# Mutational analysis of an antibody Fv modelled against an LprI family protein

Target, a lysozyme inhibitor LprI family protein from an unclassified Anaerobiospirillum (possibly a single domain): MKKIICAAVCGAALFSASASSAELSAAYQKCLDESGGVTAAMLDCVVTESEIQDKELNRIYGLLMKSPDVEQATKDKIKAHQRAWIKYRNSAYEVFQTIEGTMYRFSGAENDLQILVRQVTFLESIAYSTGVLQ

Starting Fv: VH: QVQLKESGPGILQPSQTLSLTCSFSGFSSPILLFQASWIRQPSGKGLEWLAHIEGPDKKYYNPSLKSRLKISKDTSNNQVFLKITSVDTADTATYYCVQTIRLYWGQGTSVTVSS VL: DIVLTQSPGSLAVSLGQRATISCRASESLYYDGENWLHWYQQKPGQPPKLLIYRASNRASGIPDRFSGSGSRTDFTLTINPVEADDVATYYCQQTKSVPWTFGAGTKLEIK

A model of the two together, with the target as the first chain:
């Protein structure tokens, strides 16, 4: 008779990092809740949050590019990656632009916001790994 | 944070083509780059909408000028363009680009068509 | 084309008083849960400055003495109290239907 023994906490490491990284602001969810399902108001919420997250992206990128703790070869790779990411972001949004309807306009904008937030998280991860952020 | 800056020839002669460029900076989200308009204002006069672009194929033109107007965009370089063919002195104005989701306006570029 | 009729064409108001500017549309500006009417302030030599978007929403950085109201065809910009810096021309704009159109403007002066 085989018994399954789980002596350790399973999967705990898989969830903790995303909670401490770049997240949507608390104001964003409040904005969506107050929109009453009106597409123009929901889009305003996305654009406002995108402006916040874009500022954070550029802040972290700037810290990485200015830091003496980041080797030049690493800076060059980050820069090349960021340029490729911009192309990826634009092409992903173009896909949603071919999908007609008001719902798809909001869905495309929200998807773009998620792509942006994931990139902030990615640059934060580099900043922690290089010691630029503590 | 988002800034729009128009550029153009300043002065041109009748019958030439007016080419205008709007450059976006301070925010590169494709959400903002995919909806833009051109608006003009002759000195001391009101505002006139010229053209709008949104999505990959949605272009709209003022019917009174439609045959002379071409709007286009280059999202890779964060730019929107307007061409006006066969210009005349009546096309003398300040030209503005406007991001139409948030209604962000550029500072405008002055164009004079002189005989 | 949607015609926007602004009234009055000019307005002289004492400092500290209320200014009221009207914009009437030749057809309803209501679409998809919003009224697509915007208000701008323009001073000589400057681009138009957005004050109010979609009838009643104050743009970022605009003091709360500027307010917008109305729906469908009848819209109002209210400035209360009027300050010296408010000397300008005010325009309404609709973005419901192309061609997008502007009102003829209302000049505000201090008397």
């Amino acid at each position: 008779m085989k018994k399954i023994i789980c002596a350790a906490v399973c999967g705990a490491a898989l969830f903790s990092a995303s909670a401490s990284s770049a997240e949507l602001s608390a104001a964003y969810q409040k904005c969506l809740d107050e929109s009453g399902g009106v597409t123009a108001a929901m889009l305003d919420c996305v654009v406002t949050e995108s402006e916040i997250q874009d500022k954070e992206l550029n802040r972290i990128y700037g810290l990485l590019m200015k830091s003496p703790d980041v080797e030049q070869a690493t800076k060059d790779k980050i820069k090349a990656h960021q340029r490729a990411w911009i192309k990826y972001r634009n092409s992903a949004y173009e896909v949603f632009q071919t999908i007609e309807g008001t719902m798809y306009r909001f869905s495309g904008a929200e998807n773009d916001l998620q792509i942006l937030v994931r990139q902030v998280t990615f640059l934060e991860s580099i900043a922690y790994s290089t010691g630029v952020l503590q | 944070q988002v800034q729009l800056k128009e550029s153009g020839p300043g002065i041109l002669q009748p019958s030439q083509t007016l080419s205008l460029t709007c450059s976006f900076s301070g925010f590169s989200s494709p959400i903002l780059l995919f909806q833009a308009s051109w608006i003009r204002q002759p000195s001391g006069k009101g505002l006139e909408w010229l053209a709008h672009i949104e999505g990959p194929d949605k272009k709209y033109y003022n019917p009174s000028l439609k045959s002379r107007l071409k709007i286009s965009k280059d999202t890779s370089n964060n730019q929107v363009f307007l061409k006006i063919t066969s210009v005349d002195t009546a096309d003398t104005a300040t030209y503005y680009c406007v991001q139409t989701i948030r209604l962000y306006w550029g500072q405008g570029t002055s164009v004079t068509v002189s005989s | 084309d949607i015609v926007l009729t602004q009234s009055p064409g000019s307005l002289a108001v004492s400092l500290g008083q209320r200014a009221t500017i009207s914009c009437r549309a030749s057809e309803s500006l209501y679409y998809d849960g919003e009224n697509w009417l915007h208000w701008y302030q323009q001073k000589p030599g400057q681009p138009p400055k957005l004050l109010i978007y979609r009838a009643s929403n104050r743009a970022s950085g605009i003091p709360d003495r500027f307010s917008g109201s109305g729906s469908r065809t009848d819209f109002t910009l209210t400035i209360n109290p009027v300050e010296a810096d408010d000397v300008a021309t005010y325009y309404c704009q609709q973005t419901k239907s192309v061609p997008w159109t502007f009102g003829a403007g209302t000049k505000l002066e201090i008397k």

The site was almost entirely helical. VH CDR-H1 lay across target S50, E51, D54, R89, Y93 and D112, while CDR-H2 approached Q97 and R105. CDR-H3 met the target stretch from L43 to E51, and VL covered V38, A40 and D44.

Every structure and binding outcome described here was computed, not measured. Numbering is sequential along each chain. Binder residues are labelled VH or VL, and unlabelled residues belong to the target. Each variant was built from, and compared with, the best design so far, termed the parent.

## Step 1. VH 27 and 31, VL 54

VH received F to H at position 27 and I to Y at position 31, and VL received R to M at position 54. VH F27 had rested against S50, E51 and D54, and VH I31 against Y93 and A109. VL R54 had contacted A40 and formed a salt bridge with D44.

The variant was predicted to engage the target less well than the parent. It could not be placed reliably, but methionine cannot form a salt bridge, which may have contributed.

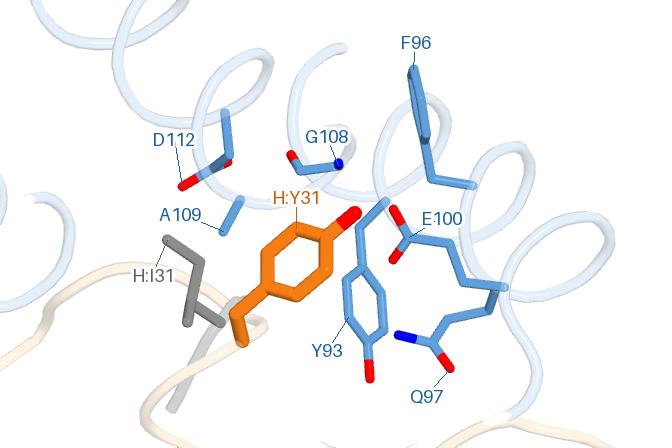
VH I to Y at position 31 near Y93, A109 and D112, with the old side chain gray, the new one orange and target residues blue. Only one of the repeated predictions is pictured each time, with dashes for its possible hydrogen bonds; the text follows the consensus of the predictions, so the two can differ.

## Step 2. VL 32, 34 and 53

The VL mutations were D to T at position 32, E to F at position 34 and Y to G at position 53. VL D32 had grazed V38, T39 and T102, VL E34 had leaned on V38, and VL Y53 had brushed D44.

In short, the prediction was far worse. No dependable binding mode emerged, and the modest original contacts did not explain so large a loss.

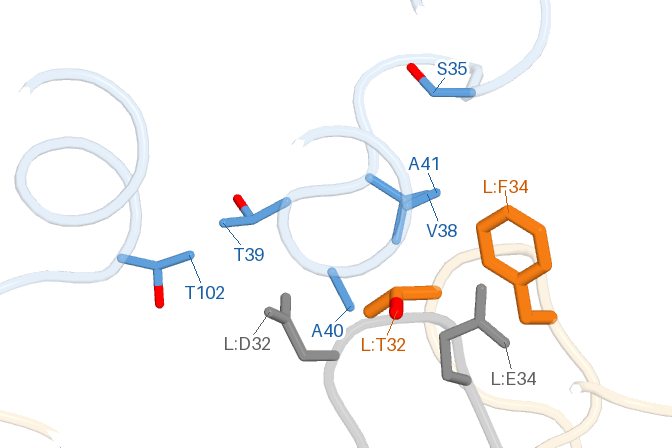
VL E to F at position 34 and D to T at position 32 near V38, T39 and T102.

## Step 3. VH 29, VL 32 and 54

VH S to D at position 29 was combined with VL D to P at position 32 and R to M at position 54. VH S29 had hydrogen-bonded to D112, VL D32 had skimmed the V38 region, and VL R54 had paired with D44.

This binder was expected to attach much less firmly, and its position was uncertain. Placing a carboxylate near D112 while removing the partner of D44 was plausibly unfavorable on both counts.

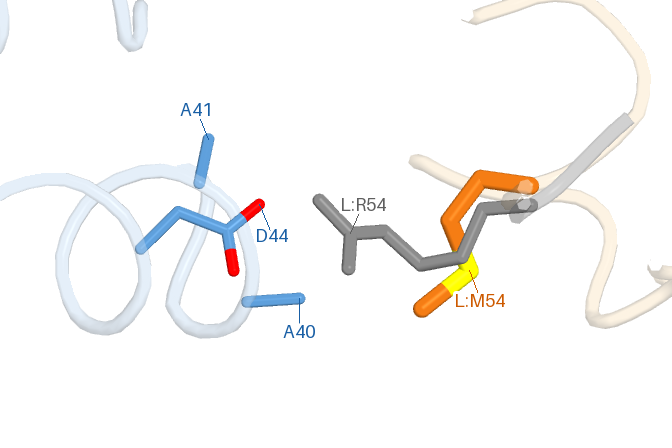
VL R to M at position 54 near A40 and D44, with the variant superposed on the parent's pose.

## Step 4. VH 26, 31 and 32

CDR-H1 received G to P at position 26, I to P at position 31 and L to I at position 32. VH G26 had only brushed D54 and VH L32 only V47, whereas VH I31 lay against Y93 and A109.

Predicted affinity climbed, and this variant became the parent. The Fv shifted, setting VH P31 against R89, Y93 and D112 and VH I32 against Y93, with VH P26 grazing D54 and N58. VH F27 left S50 and E51 and joined VH S28 at I86. VH P30 reached S50, and VH S29 lost its bond to D112. The prolines may have stiffened the loop in a shape that presented nonpolar surface to Y93, although no mutation was tested alone.

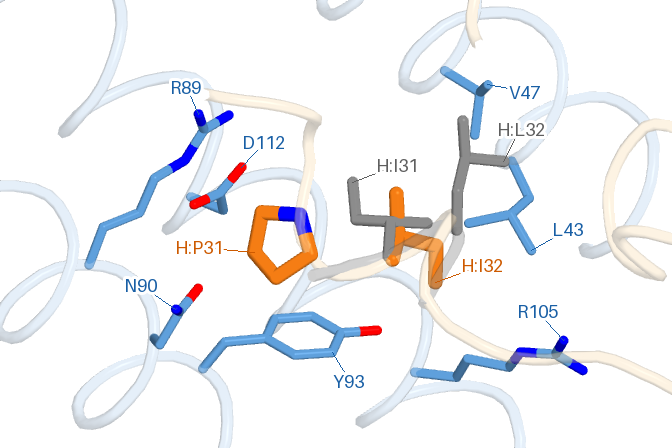
VH I to P at position 31 and L to I at position 32 near R89, Y93 and D112.

## Step 5. VH 28 and 102, VL 53

VH S to D at position 28 and R to P at position 102 accompanied VL Y to N at position 53. VH S28 had hydrogen-bonded to N58 and contacted I86. VH R102 had lain along V47, bonded to T48 and paired with E51, while VL Y53 brushed D44.

Modelled engagement was far poorer than the parent's, with no trustworthy placement. Proline could not reproduce the arginine's polar contacts, and the new aspartate may have been repelled by D54.

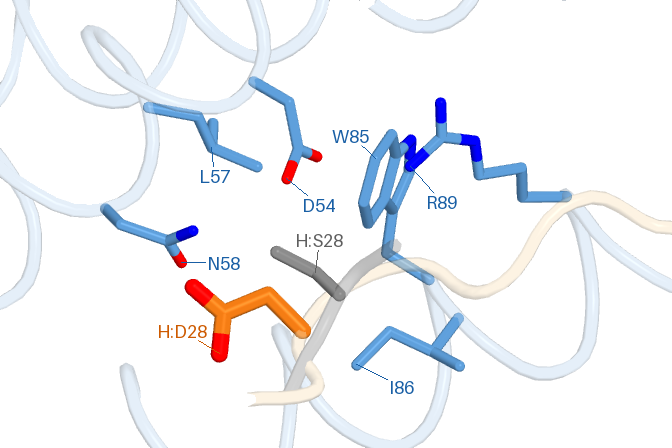
VH S to D at position 28 near D54, N58 and I86, with the variant superposed on the parent's pose.

## Step 6. VH 27, VL 53

The mutations were VH F to E at position 27 and VL Y to R at position 53. VH F27 had rested on I86, and VL Y53 had made marginal contact with D44.

In a word, the prediction was better, and both mutations were carried forward. VH E27 only grazed I86 and VL R53 only grazed D44. VH I32 gained A109, while VH S28, P30 and P31 lost contact with I86, D54 and R89, respectively. Extra positive charge near D44 may have helped, but the contacts did not clearly explain the gain.

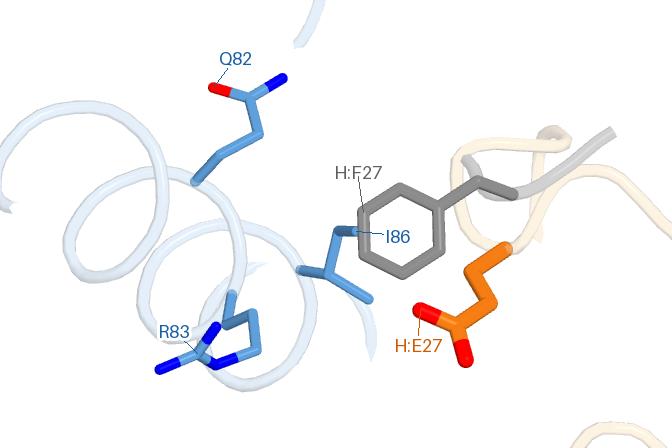
VH F to E at position 27 near Q82, R83 and I86.

## Step 7. VH 32 and 33

VH received I to M at position 32 and L to H at position 33. VH I32 had sat against Y93 and A109, and VH L33 against V47.

The variant was predicted to hold the target much less firmly. VH M32 kept both partners and added V47, but VH H33 merely brushed V47 and E51. Despite some new contacts elsewhere, VH S28 lost a hydrogen bond to D54 and VH P30 left S50. A flexible methionine and a polar histidine may have fitted this nonpolar patch less snugly than the branched originals.

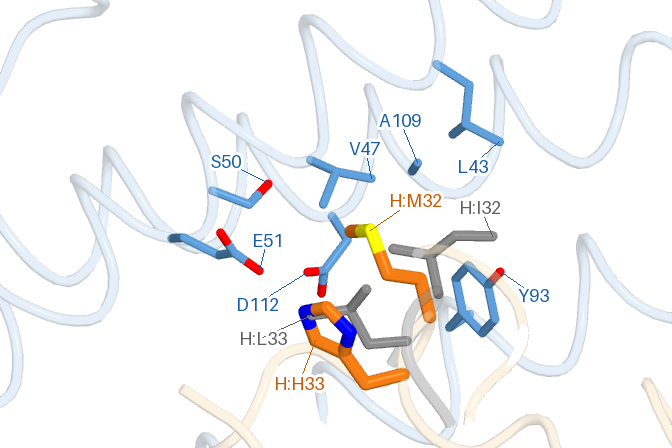
VH I to M at position 32 and L to H at position 33 near V47, E51, Y93 and A109.

## Step 8. VH 27 and 33, VL 53

VH E to D at position 27 and L to V at position 33 were joined by VL R to H at position 53. VH L33 had covered V47, while VH E27 and VL R53 lightly touched I86 and D44, respectively.

Computed affinity fell steeply, and the complex was poorly defined. Valine may have been too short to cover V47, and histidine would carry little charge near D44.

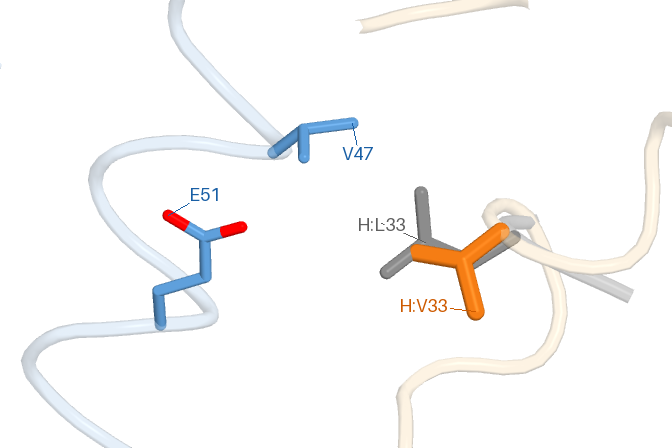
VH L to V at position 33 near V47 and E51.

## Step 9. VH 28, VL 32 and 34

This step combined VH S to K at position 28 with VL D to E at position 32 and E to T at position 34. VH S28 had hydrogen-bonded to D54 and N58 and made a backbone hydrogen bond with R89. VL D32 had grazed V38 and T39, and VL E34 had rested on V38 and A40.

The target was predicted to be engaged far less well. VH K28 lay against I86 without the serine's bonds, and VL T34 only skimmed V38 and A40. New contacts, including a hydrogen bond from VL E32 to T102, evidently did not compensate. The pocket around VH 28 probably suited a small hydroxyl better than a long charged chain.

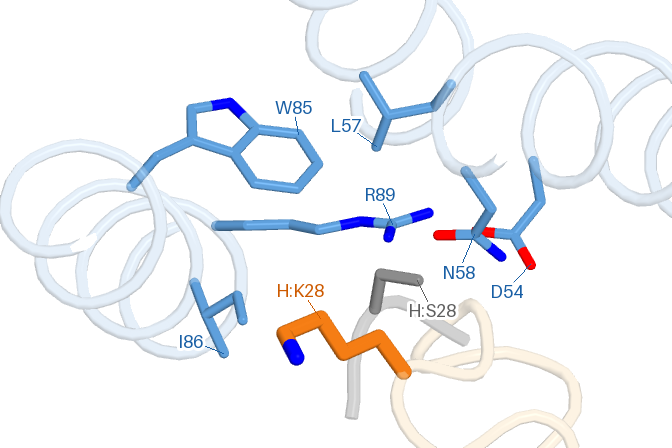
VH S to K at position 28 near D54, N58, I86 and R89.

## Step 10. VH 31, 101 and 102

VH received P to G at position 31, I to Y at position 101 and R to Q at position 102. VH P31 had contacted Y93 and D112, and VH I101 had contacted L43. VH R102 had formed salt bridges with D44 and E51 besides meeting V47 and T48.

Put briefly, the modelled result was much worse, and no orientation was convincing. Glutamine lacks the charge for those salt bridges, and glycine probably loosened CDR-H1.

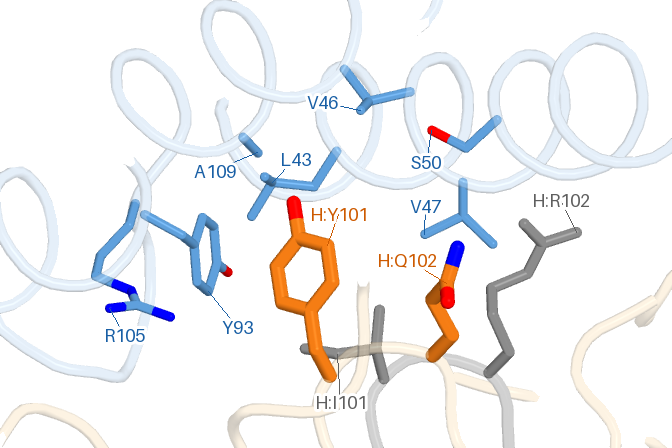
VH I to Y at position 101 and R to Q at position 102 near L43, V47 and S50.

## Step 11. VH 28 and 32, VL 54

VH S to R at position 28 and I to W at position 32 were made with VL R to I at position 54. The old residues had supplied, respectively, the bonds to D54, N58 and R89, the contact with Y93 and A109, and a salt bridge with D44.

Attachment was expected to be far weaker, and the Fv could not be positioned with confidence. The bulky VH replacements may have crowded their sites, while isoleucine offered D44 no charge.

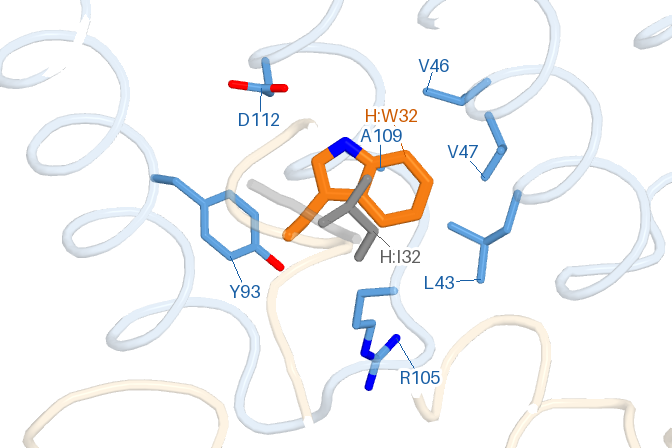
VH I to W at position 32 near V47, Y93 and A109.

## Step 12. VH 30, 31 and 32

CDR-H1 received P to F at position 30, P to G at position 31 and I to T at position 32. VH P30 had lain against S50, VH P31 against Y93 and D112, and VH I32 against Y93 and A109.

Predicted affinity dropped sharply, leaving no reliable structure to inspect. Removing both prolines probably relaxed the loop, and threonine offered Y93 less nonpolar surface.

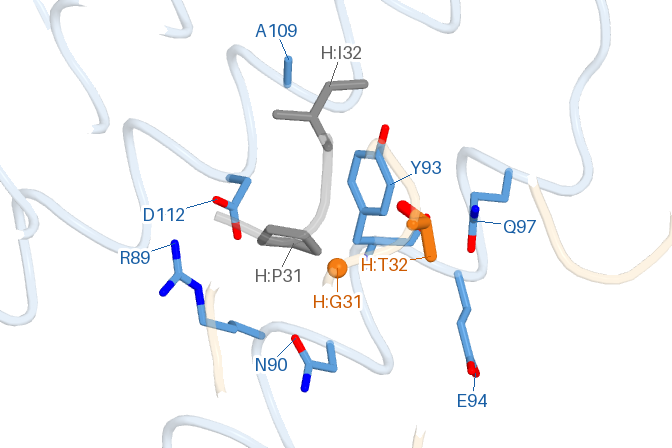
VH I to T at position 32 and P to G at position 31 near R89, Y93 and A109, with the variant superposed on the parent's pose.

## Step 13. VH 34, VL 32 and 98

VH F to I at position 34 was combined with VL D to E at position 32 and V to F at position 98. In this parent, neither VH F34 nor VL V98 contacted the target consistently, and VL D32 grazed V38 and T39.

The variant was predicted to engage the target better and became the parent. VL E32 brushed V38 and T102, and the other two positions still lacked persistent contacts. The interface did not explain the gain, which may have reflected packing within the Fv.

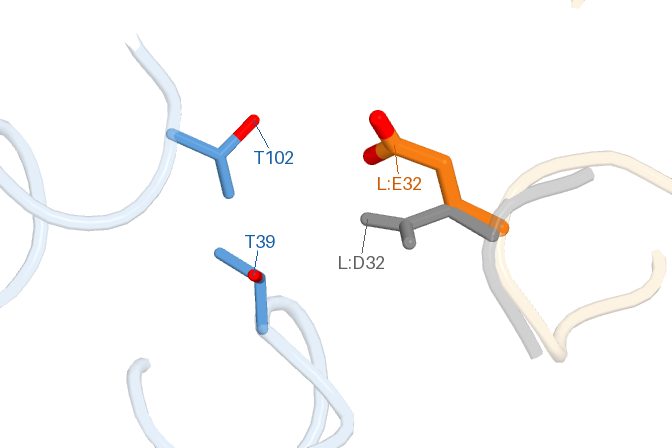
VL D to E at position 32 near T39 and T102.

## Step 14. VH 32, VL 53 and 54

The mutations were VH I to M at position 32, VL R to Y at position 53 and VL R to M at position 54. VH I32 had contacted Y93 and A109. VL R53 had brushed D44, and VL R54 had paired with it and touched A40.

In sum, the prediction was far worse, with the binding mode unresolved. Losing both positive charges beside D44 was a likely contributor, although the VH methionine could not be excluded.

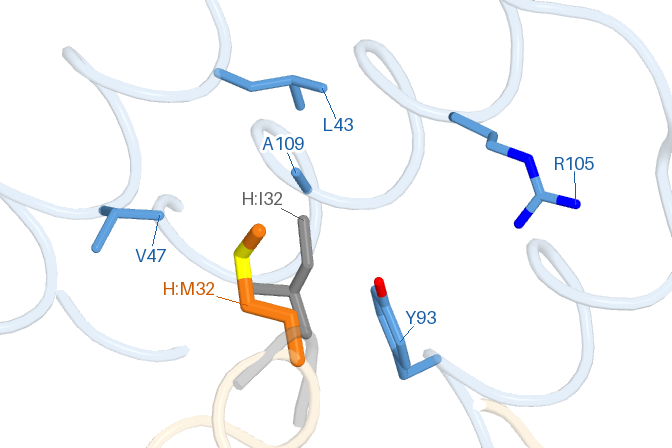
VH I to M at position 32 near V47, Y93 and A109.

## Step 15. VH 56, VL 32

VH P to E at position 56 accompanied the VL reversion E to D at position 32. VH P56 had lightly touched Q97, and VL E32 had grazed V38 and T102.

The binder was expected to attach about as firmly as the parent, which was retained. VH E56 made no lasting contact, and VL D32 skimmed V38 and T39. VH L33 gained E51 and VH I101 gained L43. Both mutated positions appeared peripheral, suggesting that VL E32 had contributed little in step 13.

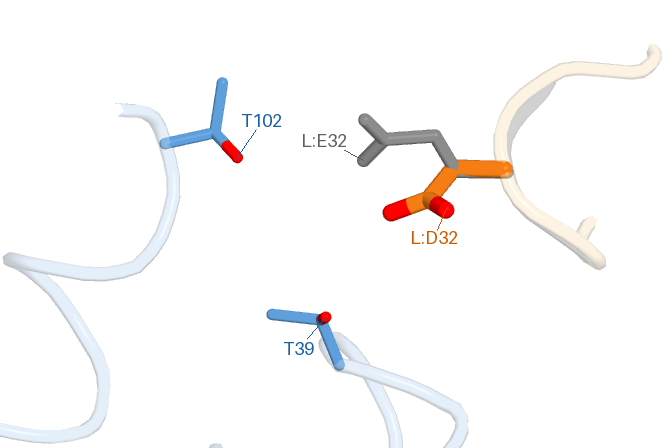
VL E to D at position 32 near T39 and T102.

## Step 16. VH 29 and 32, VL 54

VH S to L at position 29 and I to T at position 32 were combined with VL R to G at position 54. VH S29 had brushed D54 and R89, VH I32 had rested on Y93 and A109, and VL R54 had met A40 and D44.

Modelled affinity declined severely, and the placement was unreliable. Weaker nonpolar contact with Y93 and loss of the D44 salt bridge were both plausible causes.

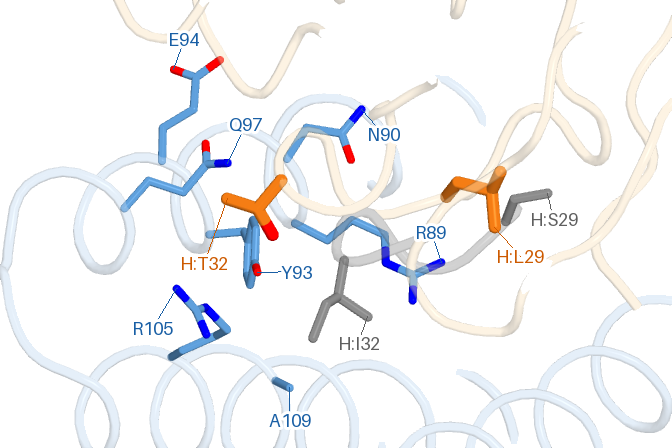
VH I to T at position 32 and S to L at position 29 near R89, Y93 and A109, with the variant superposed on the parent's pose.

## Step 17. VH 55, 101 and 102

VH received G to A at position 55, I to F at position 101 and R to L at position 102. VH G55 had grazed Q97 and VH I101 had grazed V47. VH R102 had paired with D44, lain along V47 and bonded to T48.

Predicted engagement was much poorer, and no well-defined complex was obtained. Leucine might still cover V47 but could not satisfy D44 or T48.

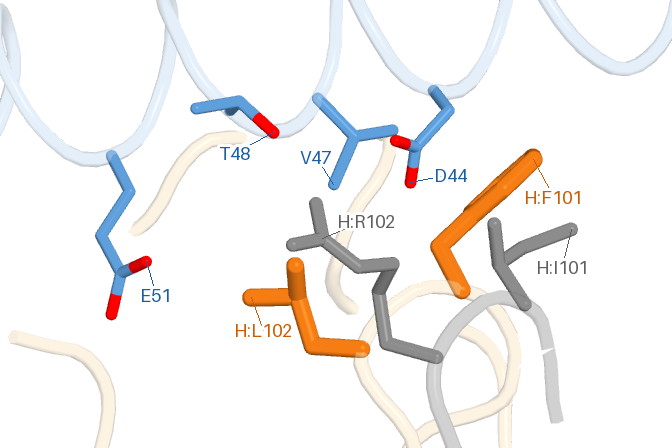
VH R to L at position 102 and I to F at position 101 near D44, V47, T48 and E51.

## Final design and preferences of the target

The best design was that of step 13, which accumulated the mutations of steps 4, 6 and 13. It was predicted to bind far better than the starting Fv, and its interface was modelled with confidence.

Final Fv: VH: QVQLKESGPGILQPSQTLSLTCSFSPESSPPILIQASWIRQPSGKGLEWLAHIEGPDKKYYNPSLKSRLKISKDTSNNQVFLKITSVDTADTATYYCVQTIRLYWGQGTSVTVSS VL: DIVLTQSPGSLAVSLGQRATISCRASESLYYEGENWLHWYQQKPGQPPKLLIRRASNRASGIPDRFSGSGSRTDFTLTINPVEADDVATYYCQQTKSFPWTFGAGTKLEIK

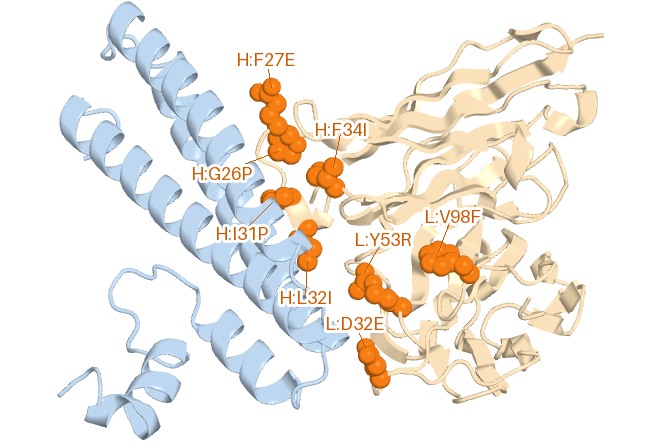
The whole final complex, with the target pale blue, the binder pale orange and side chains that differ from the start shown as orange spheres.

The predictions favored a compact, probably rigid CDR-H1. It placed a small hydrogen-bonding serine at VH 28 against D54, N58 and R89, and prolines at VH 30 and 31 against S50 and the R89, Y93 and D112 patch. Branched nonpolar residues followed, with VH I32 on Y93 and A109 and VH L33 on V47.

They also favored positive charge at D44, supplied by arginines at VH 102 and VL 54. VH R102 additionally engaged V47 and T48, and VH Y104 hydrogen-bonded to E51. VL E34 covered V38, while VL W36 and R54 covered A40. VH 56 and VL 32 appeared more tolerant.

The predictions disfavored variants with uncharged replacements for either salt-bridging arginine, charged residues at VH 28, glycine at VH 31, or substitutes for VH I32 and L33. Because mutations were always made in combination, these preferences remain inferences about each position.